Nanobody design against a Eubacteriales anti-sigma factor antagonist

The site on this anti-sigma factor antagonist is a largely helical surface where isoleucine, valine and methionine side chains lie among charged and polar groups. A binder has to cover the nonpolar part without leaving those groups cut off from both water and hydrogen-bond partners. The binder here is a 120-residue nanobody. All structures and binding outcomes below come from prediction, and none has been measured.

Target sequence: MPVETQLNVKTRDAGGKTLIFDLSGDLTRQGEEEMISSYTLASRRGTIKFIYNFARVGDINSTGIAILIGIISEARKSNNQKIIVCNLNPHYEKVFKMVGLPKYIEIVSEEKQALEDRV

Starting nanobody: DVQLVESGGGLVQPGGSLRLSCAASGDISSSSIMGWYRQAPGKQRELVATILPDDLPAYADSVKGRFTISRDNAKNTVYLQMNSLRPEDTAVYYCNAIVFEGRYKIYYYWGQGTLVTVSS

Predicted starting complex, target first:
């Protein structure tokens, strides 16, 4: 049976109140606390552009998508926050698009594209 | 194995209402993502509405405010309430379920469709 890999979140400050979240491991229930706490801290510190880098993410399940949706919902309450996702595995990009996430977030291929859209 | 059966389609006048139902049979978890898609003749299948965990819906812009998606997990059924119907809503409506069964195991299930015709 496959073993879930613990989710880790590392942040990189990209200037202009832009923070990059380097995700690694699996985005499932066990990653909820790390995802929410890192978002909440960044939001309280004035981040307005949130770039989630999925390059090192393995598995994403429906609970993982729900965690991300919870963050999207909180960001929308702030009225000025933007969420961008990059380096998403094609399997999960299909799911994100099918369920309508592009209405709420930007999905780009690579990090440099996420940084270009900061205006 | 999962089967999805749509019902509730039919012929209705512009401005009318219909309620579509999609009953899921088989092993489907309450955390599955379900939704409605439609395909008009000569067009690509398009998203109409989805219902995500925590009941967060997504709607196509053309139906927002007129259509409402809902879910009854006890019955494994998703509904689409369609109000203020227009001729451009004419299409075959398909129910969809996305089921996650482990690392990279994502399964997509489609119903056979139910025809909605909106005509004077």
């Amino acid at each position: 049976m496959p073993v879930e890999t613990q989710l880790n979140v590392k942040t990189r400050d990209a200037g202009g109140k832009t923070l990059i979240f380097d995700l690694s491991g699996d985005l499932t229930r066990q990653g909820e606390e790390e995802m929410i706490s890192s978002y909440t801290l960044a939001s309280r510190r004035g981040t307005i552009k949130f770039i989630y880098n999925f390059a090192r993410v393995g598995d994403i399940n429906s609970t993982g998508i729900a965690i991300l949706i919870g963050i999207i919902s909180e960001a929308r309450k702030s009225n000025n926050q933007k969420i961008i996702v990059c380096n998403l595995n094609p399997h999960y990009e299909k799911v994100f698009k099918m369920v309508g996430l592009p209405k709420y977030i930007e999905i780009v291929s690579e990090e440099k594209q996420a940084l270009e859209d900061r205006v | 194995d999962v089967q999805l059966v749509e019902s509730g389609g039919g012929l209705v006048q512009p401005g009318g209402s219909l309620r579509l139902s999609c009953a899921a049979s088989g092993d489907i978890s309450s955390s599955s993502i379900m939704g409605w898609y439609r395909q008009a003749p000569g067009k690509q299948r398009e998203l109409v509405a989805t219902i995500l965990p925590d009941d967060l819906p997504a709607y196509a812009d053309s139906v927002k405010g007129r259509f409402t998606i809902s879910r009854d997990n006890a019955k494994n059924t998703v509904y689409l309430q369609m109000n203020s119907l227009r001729p451009e809503d004419t299409a075959v409506y398909y129910c969809n379920a996305i089921v996650f069964e482990g690392r990279y195991k994502i399964y997509y299930y489609w119903g056979q469709g139910t025809l909605v015709t909106v005509s004077s």

Residues are numbered sequentially along each chain, with no antibody numbering scheme. In the starting model, the binder's CDR3 lies over target residues including Tyr92, Val95 and Met98, while its CDR2 reaches Ala66, Ile69 and Val99. Framework residues also take part, with binder Tyr37 hydrogen bonding to the backbone of target Met98 and binder Asp61 forming a salt bridge with target Lys103. Each variant is made from the best design so far and compared with it.

Variant 1. Following Tyr108Gln in CDR3, the nanobody is predicted to bind far more weakly. The tyrosine lies against target Lys94, Val95 and Met98, whereas with glutamine the model finds no reliable binding arrangement. A flexible amide is probably a poor substitute for a broad ring on this mostly nonpolar stretch of helix. The starting design is kept.

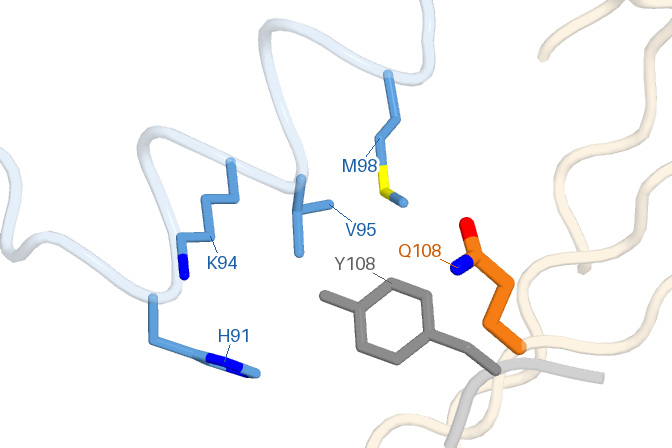
Tyr108Gln near target His91, Lys94, Val95 and Met98, with the old side chain in gray, the new one in orange and target residues in blue. Each close-up shows one of several predicted models, with close polar atoms joined by dashes; the text counts only contacts that most of the models share.

Variant 2. The variant with Pro57Arg in CDR2 and Tyr104Phe in CDR3 is expected to bind on par with the best design so far. The backbone hydrogen bond from binder Pro57 to target Tyr104 disappears, and the arginine finds no lasting partner. Binder Phe104 keeps the contact with target Tyr92, adds a backbone hydrogen bond to it and reaches Asn89, while binder Arg103 loses its backbone bond to target Asp59. Gains and losses may cancel, and neither mutation is retained.

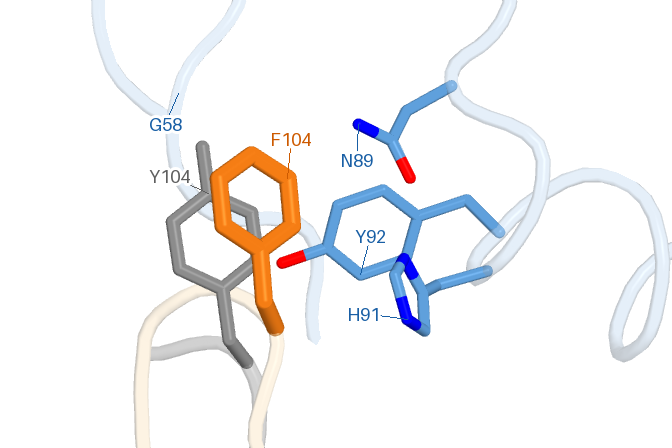
Binder mutation Tyr104Phe with target Gly58, Asn89, His91 and Tyr92.

Variant 3. With Leu52Val in CDR2 and Ile98Val in CDR3, the nanobody is modelled to associate less readily. Leu52 touches target Ile69 and Val99, but valine reaches only Ile69. Ile98 rests on target Val95 and Met98, whereas valine just grazes Met98. Binder Lys64 also comes near the like-charged target Arg76. Shortening both side chains probably leaves nonpolar surface poorly covered, though their shares cannot be separated. Both mutations are dropped.

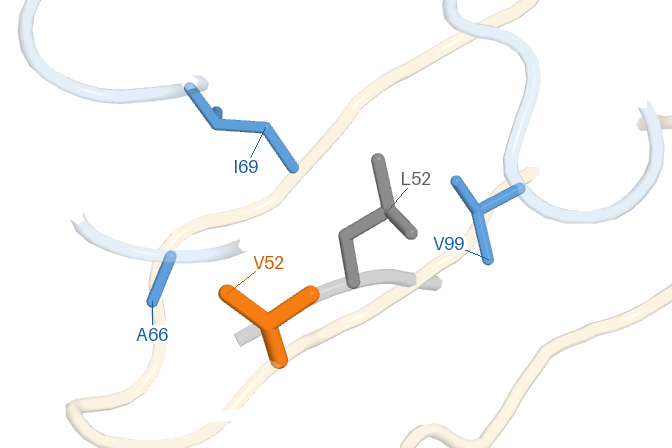
Binder mutation Leu52Val with target Ala66, Ile69 and Val99.

Variant 4. The predicted effect of Leu52Phe and Leu56Arg in CDR2, with Gly102Lys in CDR3, is to strengthen binding. Phe52 keeps the leucine's contacts with target Ile69 and Val99 and extends to Ile65, and binder Tyr37 now leans on target Met98. Arg56 meets target Ile69 as leucine did, and position 102 only brushes target Asp59 before and after. Fuller coverage by the phenyl ring is a plausible explanation, but no mutation is tested alone. All three are carried forward.

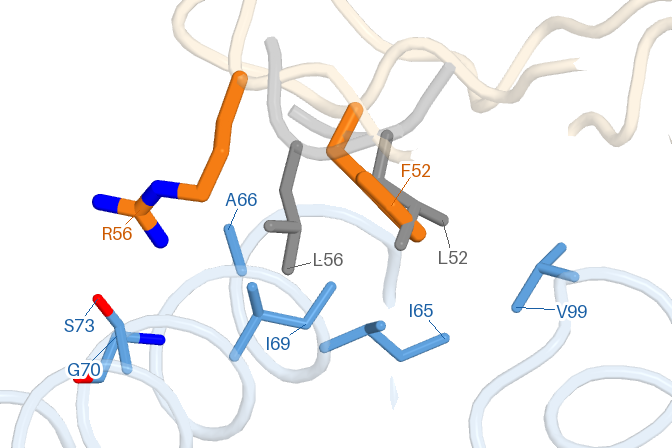
Leu52Phe and Leu56Arg with target Ile65, Ala66, Ile69, Gly70, Ser73 and Val99.

Variant 5. After Ile106Leu in CDR3, computed binding is far weaker. Ile106 sits against target His91, Tyr92 and Val95. With leucine the nanobody shifts position, and the residue lands on target Ile36 and Ile67 instead. The two side chains are isomers, so the original site may depend on shape, perhaps on isoleucine's branch next to the backbone. Ile106 stays.

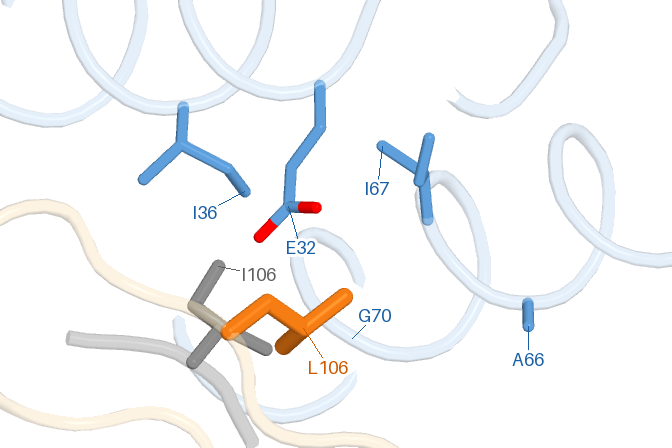
Ile106Leu, with the old binder laid onto the new pose, near target Glu32, Ile36, Ala66, Ile67 and Gly70.

Variant 6. The variant carrying Ile106Val and Tyr108Phe, both in CDR3, is expected to bind more weakly than the best design so far. Val106 keeps target Tyr92 and Val95 but no longer reaches His91. Phe108 covers target Lys94, Val95 and Met98 just as tyrosine does. The visible loss is at position 106, where valine keeps the branch but is a carbon shorter, although the missing hydroxyl at 108 may also matter. Neither is kept.

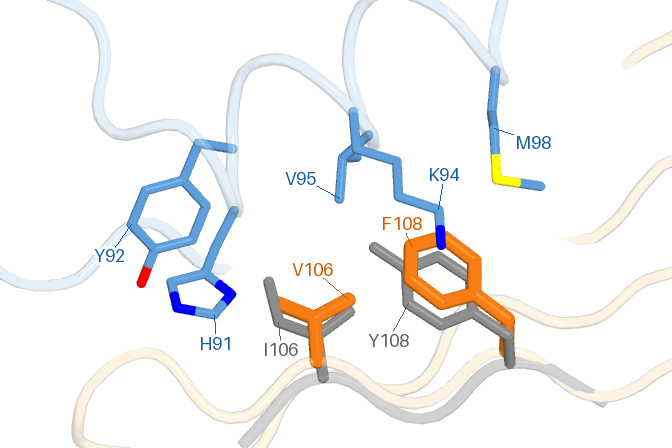
Tyr108Phe and Ile106Val with target His91, Tyr92, Lys94, Val95 and Met98.

Variant 7. With Phe100His in CDR3, the nanobody is predicted to associate far less readily. Phe100 lies among target Asn61, Ser62, Ile65, Tyr92 and Val95, bridging two helices. The histidine variant gives no dependable complex. Its smaller, polar ring probably fills this space less well and is costlier to strip of water. Phe100 stays.

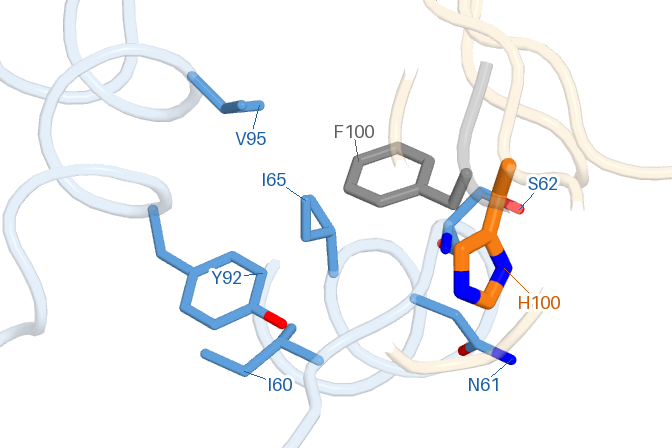
Phe100His, with the variant laid onto the earlier design's pose, near target Ile60, Asn61, Ser62, Ile65, Tyr92 and Val95.

Variant 8. What Ile98Phe and Lys102His in CDR3 do together is sharply reduce predicted binding. Beforehand, Ile98 rests on target Val95 and Met98, and Lys102 skims target Asp59. Afterwards the nanobody cannot be placed with any certainty. A phenyl ring may be too bulky for the space that isoleucine occupies, but the histidine could contribute as well. Both are dropped.

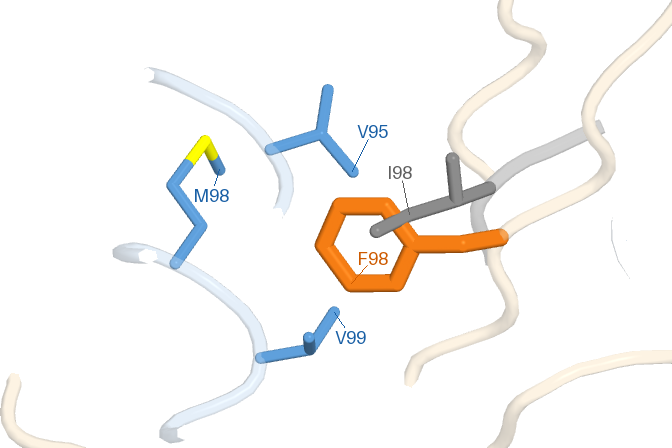
Binder mutation Ile98Phe with target Val95, Met98 and Val99.

Variant 9. Following Ala58Ile in CDR2, the nanobody is predicted to bind far more strongly. Alanine makes no consistent contact, whereas isoleucine reaches target Gly100, Leu101 and Tyr104. Binder Thr50 also regains a hydrogen bond to the backbone of target Val99, while binder Leu47 loses contact with that residue. The gain belongs to this one mutation, most likely because the larger side chain buries nonpolar surface that alanine leaves uncovered. Ile58 is carried forward.

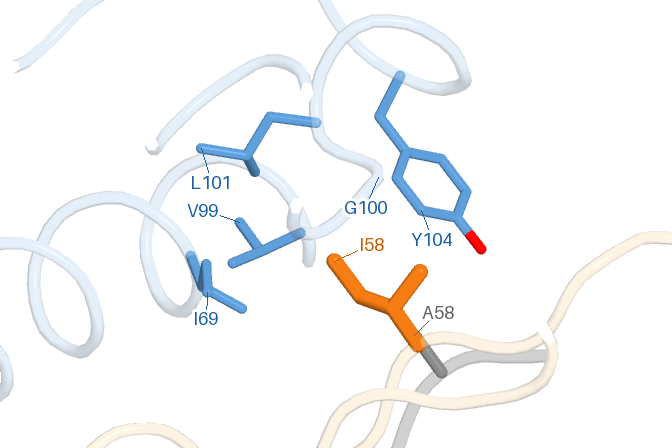
Binder mutation Ala58Ile with target Ile69, Val99, Gly100, Leu101 and Tyr104.

Variant 10. The variant combining Thr50Trp in CDR2 with Tyr104Leu and Tyr108Trp in CDR3 is expected to bind far more weakly. Thr50 touches target Val99 and bonds to its backbone. Binder Tyr104 contacts target Gly58, Asp59 and Tyr92, and Tyr108 covers target Lys94, Val95 and Met98. No credible bound arrangement emerges for the variant. Replacing a small hydrogen-bonding residue with tryptophan could cause crowding, but any of the three mutations might be responsible. None is retained.

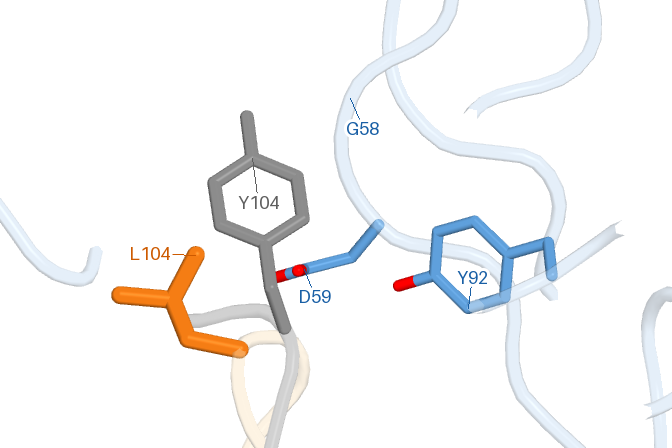
Binder mutation Tyr104Leu, with the variant laid onto the earlier design's pose, near target Gly58, Asp59 and Tyr92.

Variant 11. With Arg103Lys in CDR3, the nanobody is modelled to associate about as readily as the best design so far. Lysine gives up arginine's contact with target Pro2 but keeps the backbone hydrogen bond to target Asp59. That bond and the positive charge both survive, which may explain the tolerance. Arg103 stays.

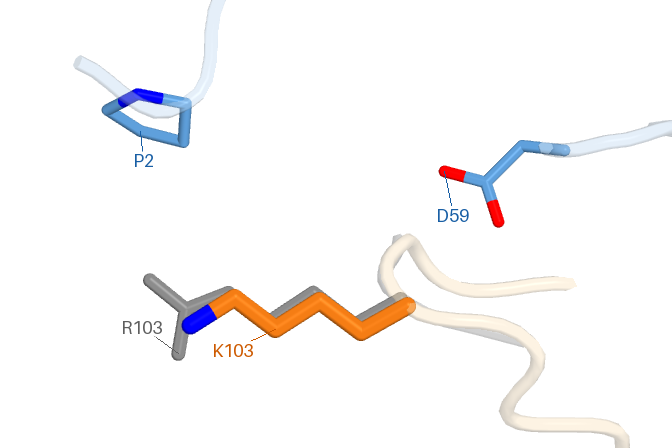
Binder mutation Arg103Lys with target Pro2 and Asp59.

Variant 12. The computed effect of Asp54Asn and Arg56Leu in CDR2 is to boost binding. Asp54 only grazes target Ala66, whereas asparagine settles against it and hydrogen bonds to its backbone. Unlike a charged aspartate, the amide can donate a hydrogen to a backbone carbonyl. Position 56 returns to its starting leucine and still touches target Ile69, a natural partner for a nonpolar side chain. Either mutation may help, and both are carried forward.

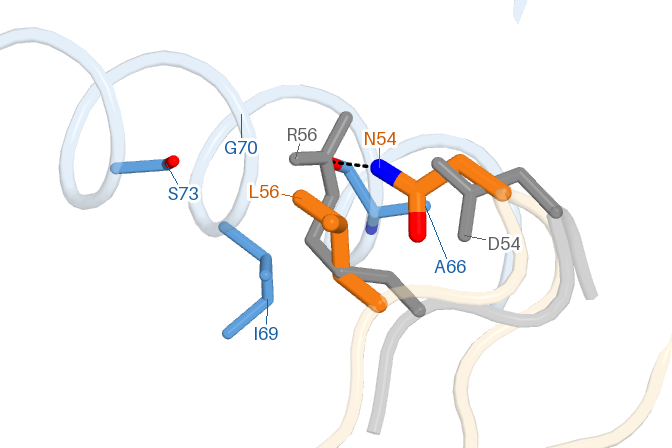
Arg56Leu and Asp54Asn with target Ala66, Ile69, Gly70 and Ser73.

Variant 13. After Ile58Asn in CDR2 and Lys102His in CDR3, predicted binding is far weaker. Asn58 hydrogen bonds to target Tyr104 and the backbone of Val99, but gives up isoleucine's contacts with Gly100 and Leu101. His102 loses the lysine's faint contacts with target Pro2, Glu4 and Asp59. Elsewhere, binder Asn54 loses its bond to target Ala66, and binder Lys64 approaches the like-charged target Lys103. The new hydrogen bonds apparently do not make up for these changes, and both mutations are dropped.

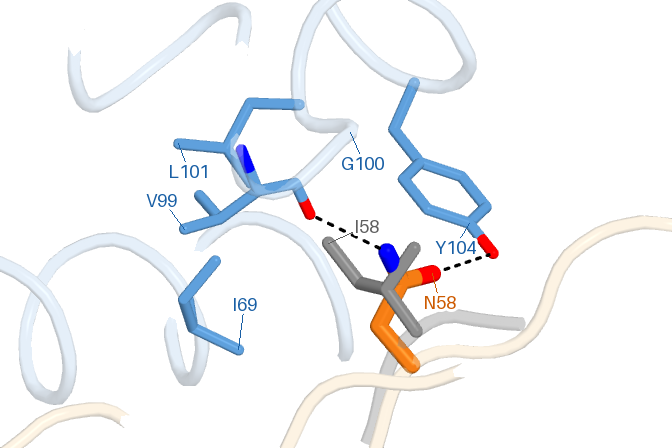
Binder mutation Ile58Asn with target Ile69, Val99, Gly100, Leu101 and Tyr104.

Variant 14. The Tyr104Trp variant, altered in CDR3, is expected to bind about as well as the best design so far. Tryptophan preserves the backbone hydrogen bond to target Asp59 and the contact with Tyr92, and also reaches His91. The position seems to have room for a larger ring without benefiting from it. The binder keeps Tyr104.

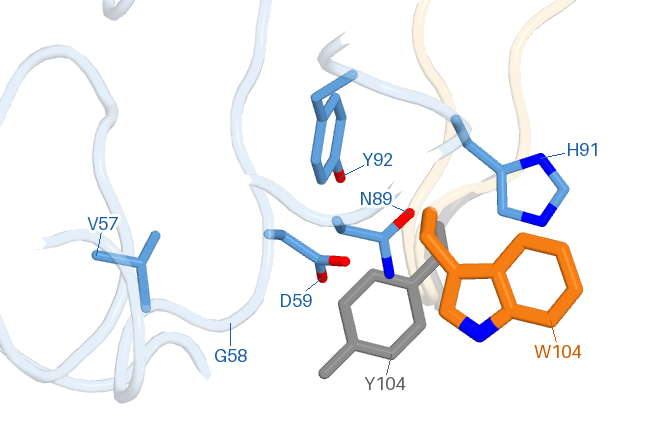
Binder mutation Tyr104Trp with target Val57, Gly58, Asp59, Asn89, His91 and Tyr92.

Variant 15. With Asn54Ser and Ile58Asn in CDR2, the nanobody is predicted to associate less readily. Serine loses the hold on target Ala66, and Asn58 retains Gly100 but not Leu101 or Tyr104 of the target. Neighbouring contacts rearrange: binder Phe52 trades target Ile65 for Leu101, and binder Tyr37 loses its hydrogen bond to target Met98. Both variants with Asn58 fare poorly, consistent with a preference for a nonpolar residue, though each has a second mutation. Neither change is kept.

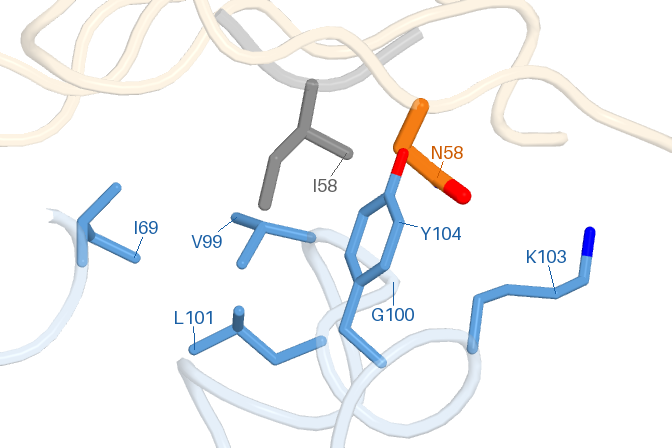
Binder mutation Ile58Asn with target Ile69, Val99, Gly100, Leu101, Lys103 and Tyr104.

Variant 16. What Asn54Trp and Ile58Ala in CDR2, with Asn96Met in CDR3, do is reduce computed binding. Trp54 still bonds to the backbone of target Ala66 but now leans on Ile69. Ala58 only skims target Val99, Gly100, Lys103 and Tyr104, and position 96 remains marginal beside target Met98. Binder Ile98 loses its contact with Met98. Binder Tyr59 gains a backbone bond to target Lys103, and binder Lys64 moves away from target Arg76. Given variant 9, removing Ile58 probably accounts for much of the loss. None of the three is retained.

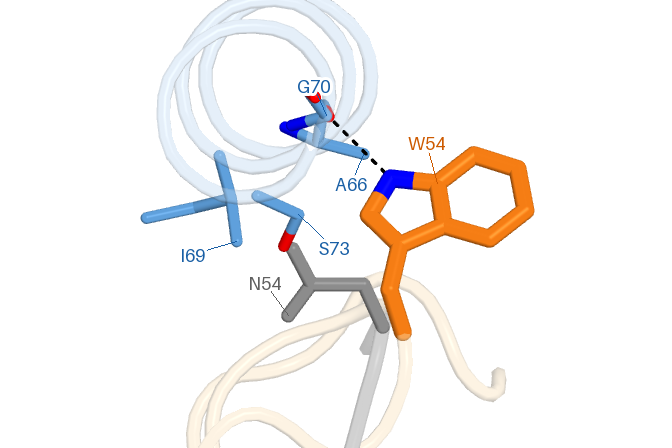
Asn54Trp, with the old binder laid onto the new pose, near target Ala66, Ile69, Gly70 and Ser73.

The best design overall is variant 12, which differs from the start by Leu52Phe, Asp54Asn, Ala58Ile and Gly102Lys. It is predicted to bind far more strongly than the starting nanobody, and its interface is modelled with confidence.

Final nanobody: DVQLVESGGGLVQPGGSLRLSCAASGDISSSSIMGWYRQAPGKQRELVATIFPNDLPIYADSVKGRFTISRDNAKNTVYLQMNSLRPEDTAVYYCNAIVFEKRYKIYYYWGQGTLVTVSS

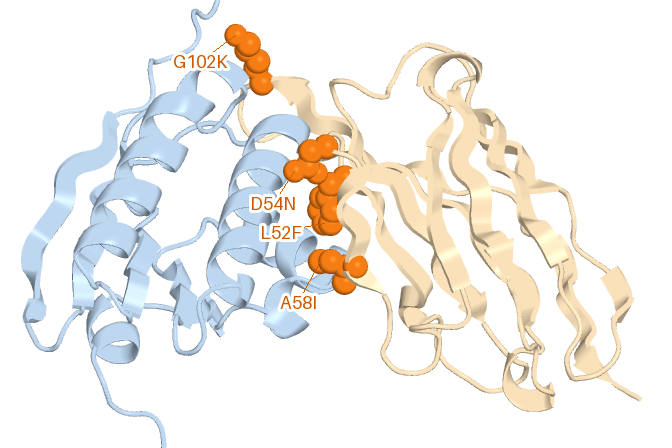
The whole final complex, with the target in pale blue, the binder in pale orange and side chains that differ from the start as orange spheres.

The predictions favor a binder that covers this target's nonpolar surface with closely fitting side chains. In CDR2, the clearest preference is for isoleucine at 58, against target Gly100, Leu101 and Tyr104. Phenylalanine at 52, spanning target Ile65, Ile69 and Val99, and asparagine at 54, bonding to the target's Ala66 backbone, are supported only in combination with other mutations. In CDR3, the predictions favor phenylalanine at 100 and isoleucine at 98 and 106, all touching target Val95, and tyrosine at 108 over target Lys94, Val95 and Met98. Binder Tyr37 and Thr50 add hydrogen bonds to the target backbone, and binder Asp61 pairs with target Lys103.

There is more freedom at binder position 103, which accepts arginine or lysine, and at 104, which accepts tyrosine, tryptophan and probably phenylalanine. The predictions argue against polar replacements at 100 and 108 and against leucine at 106. Less directly, they also disfavor asparagine at 58, shorter side chains at 52, 98 and 106, and bulky rings at 50 and 98.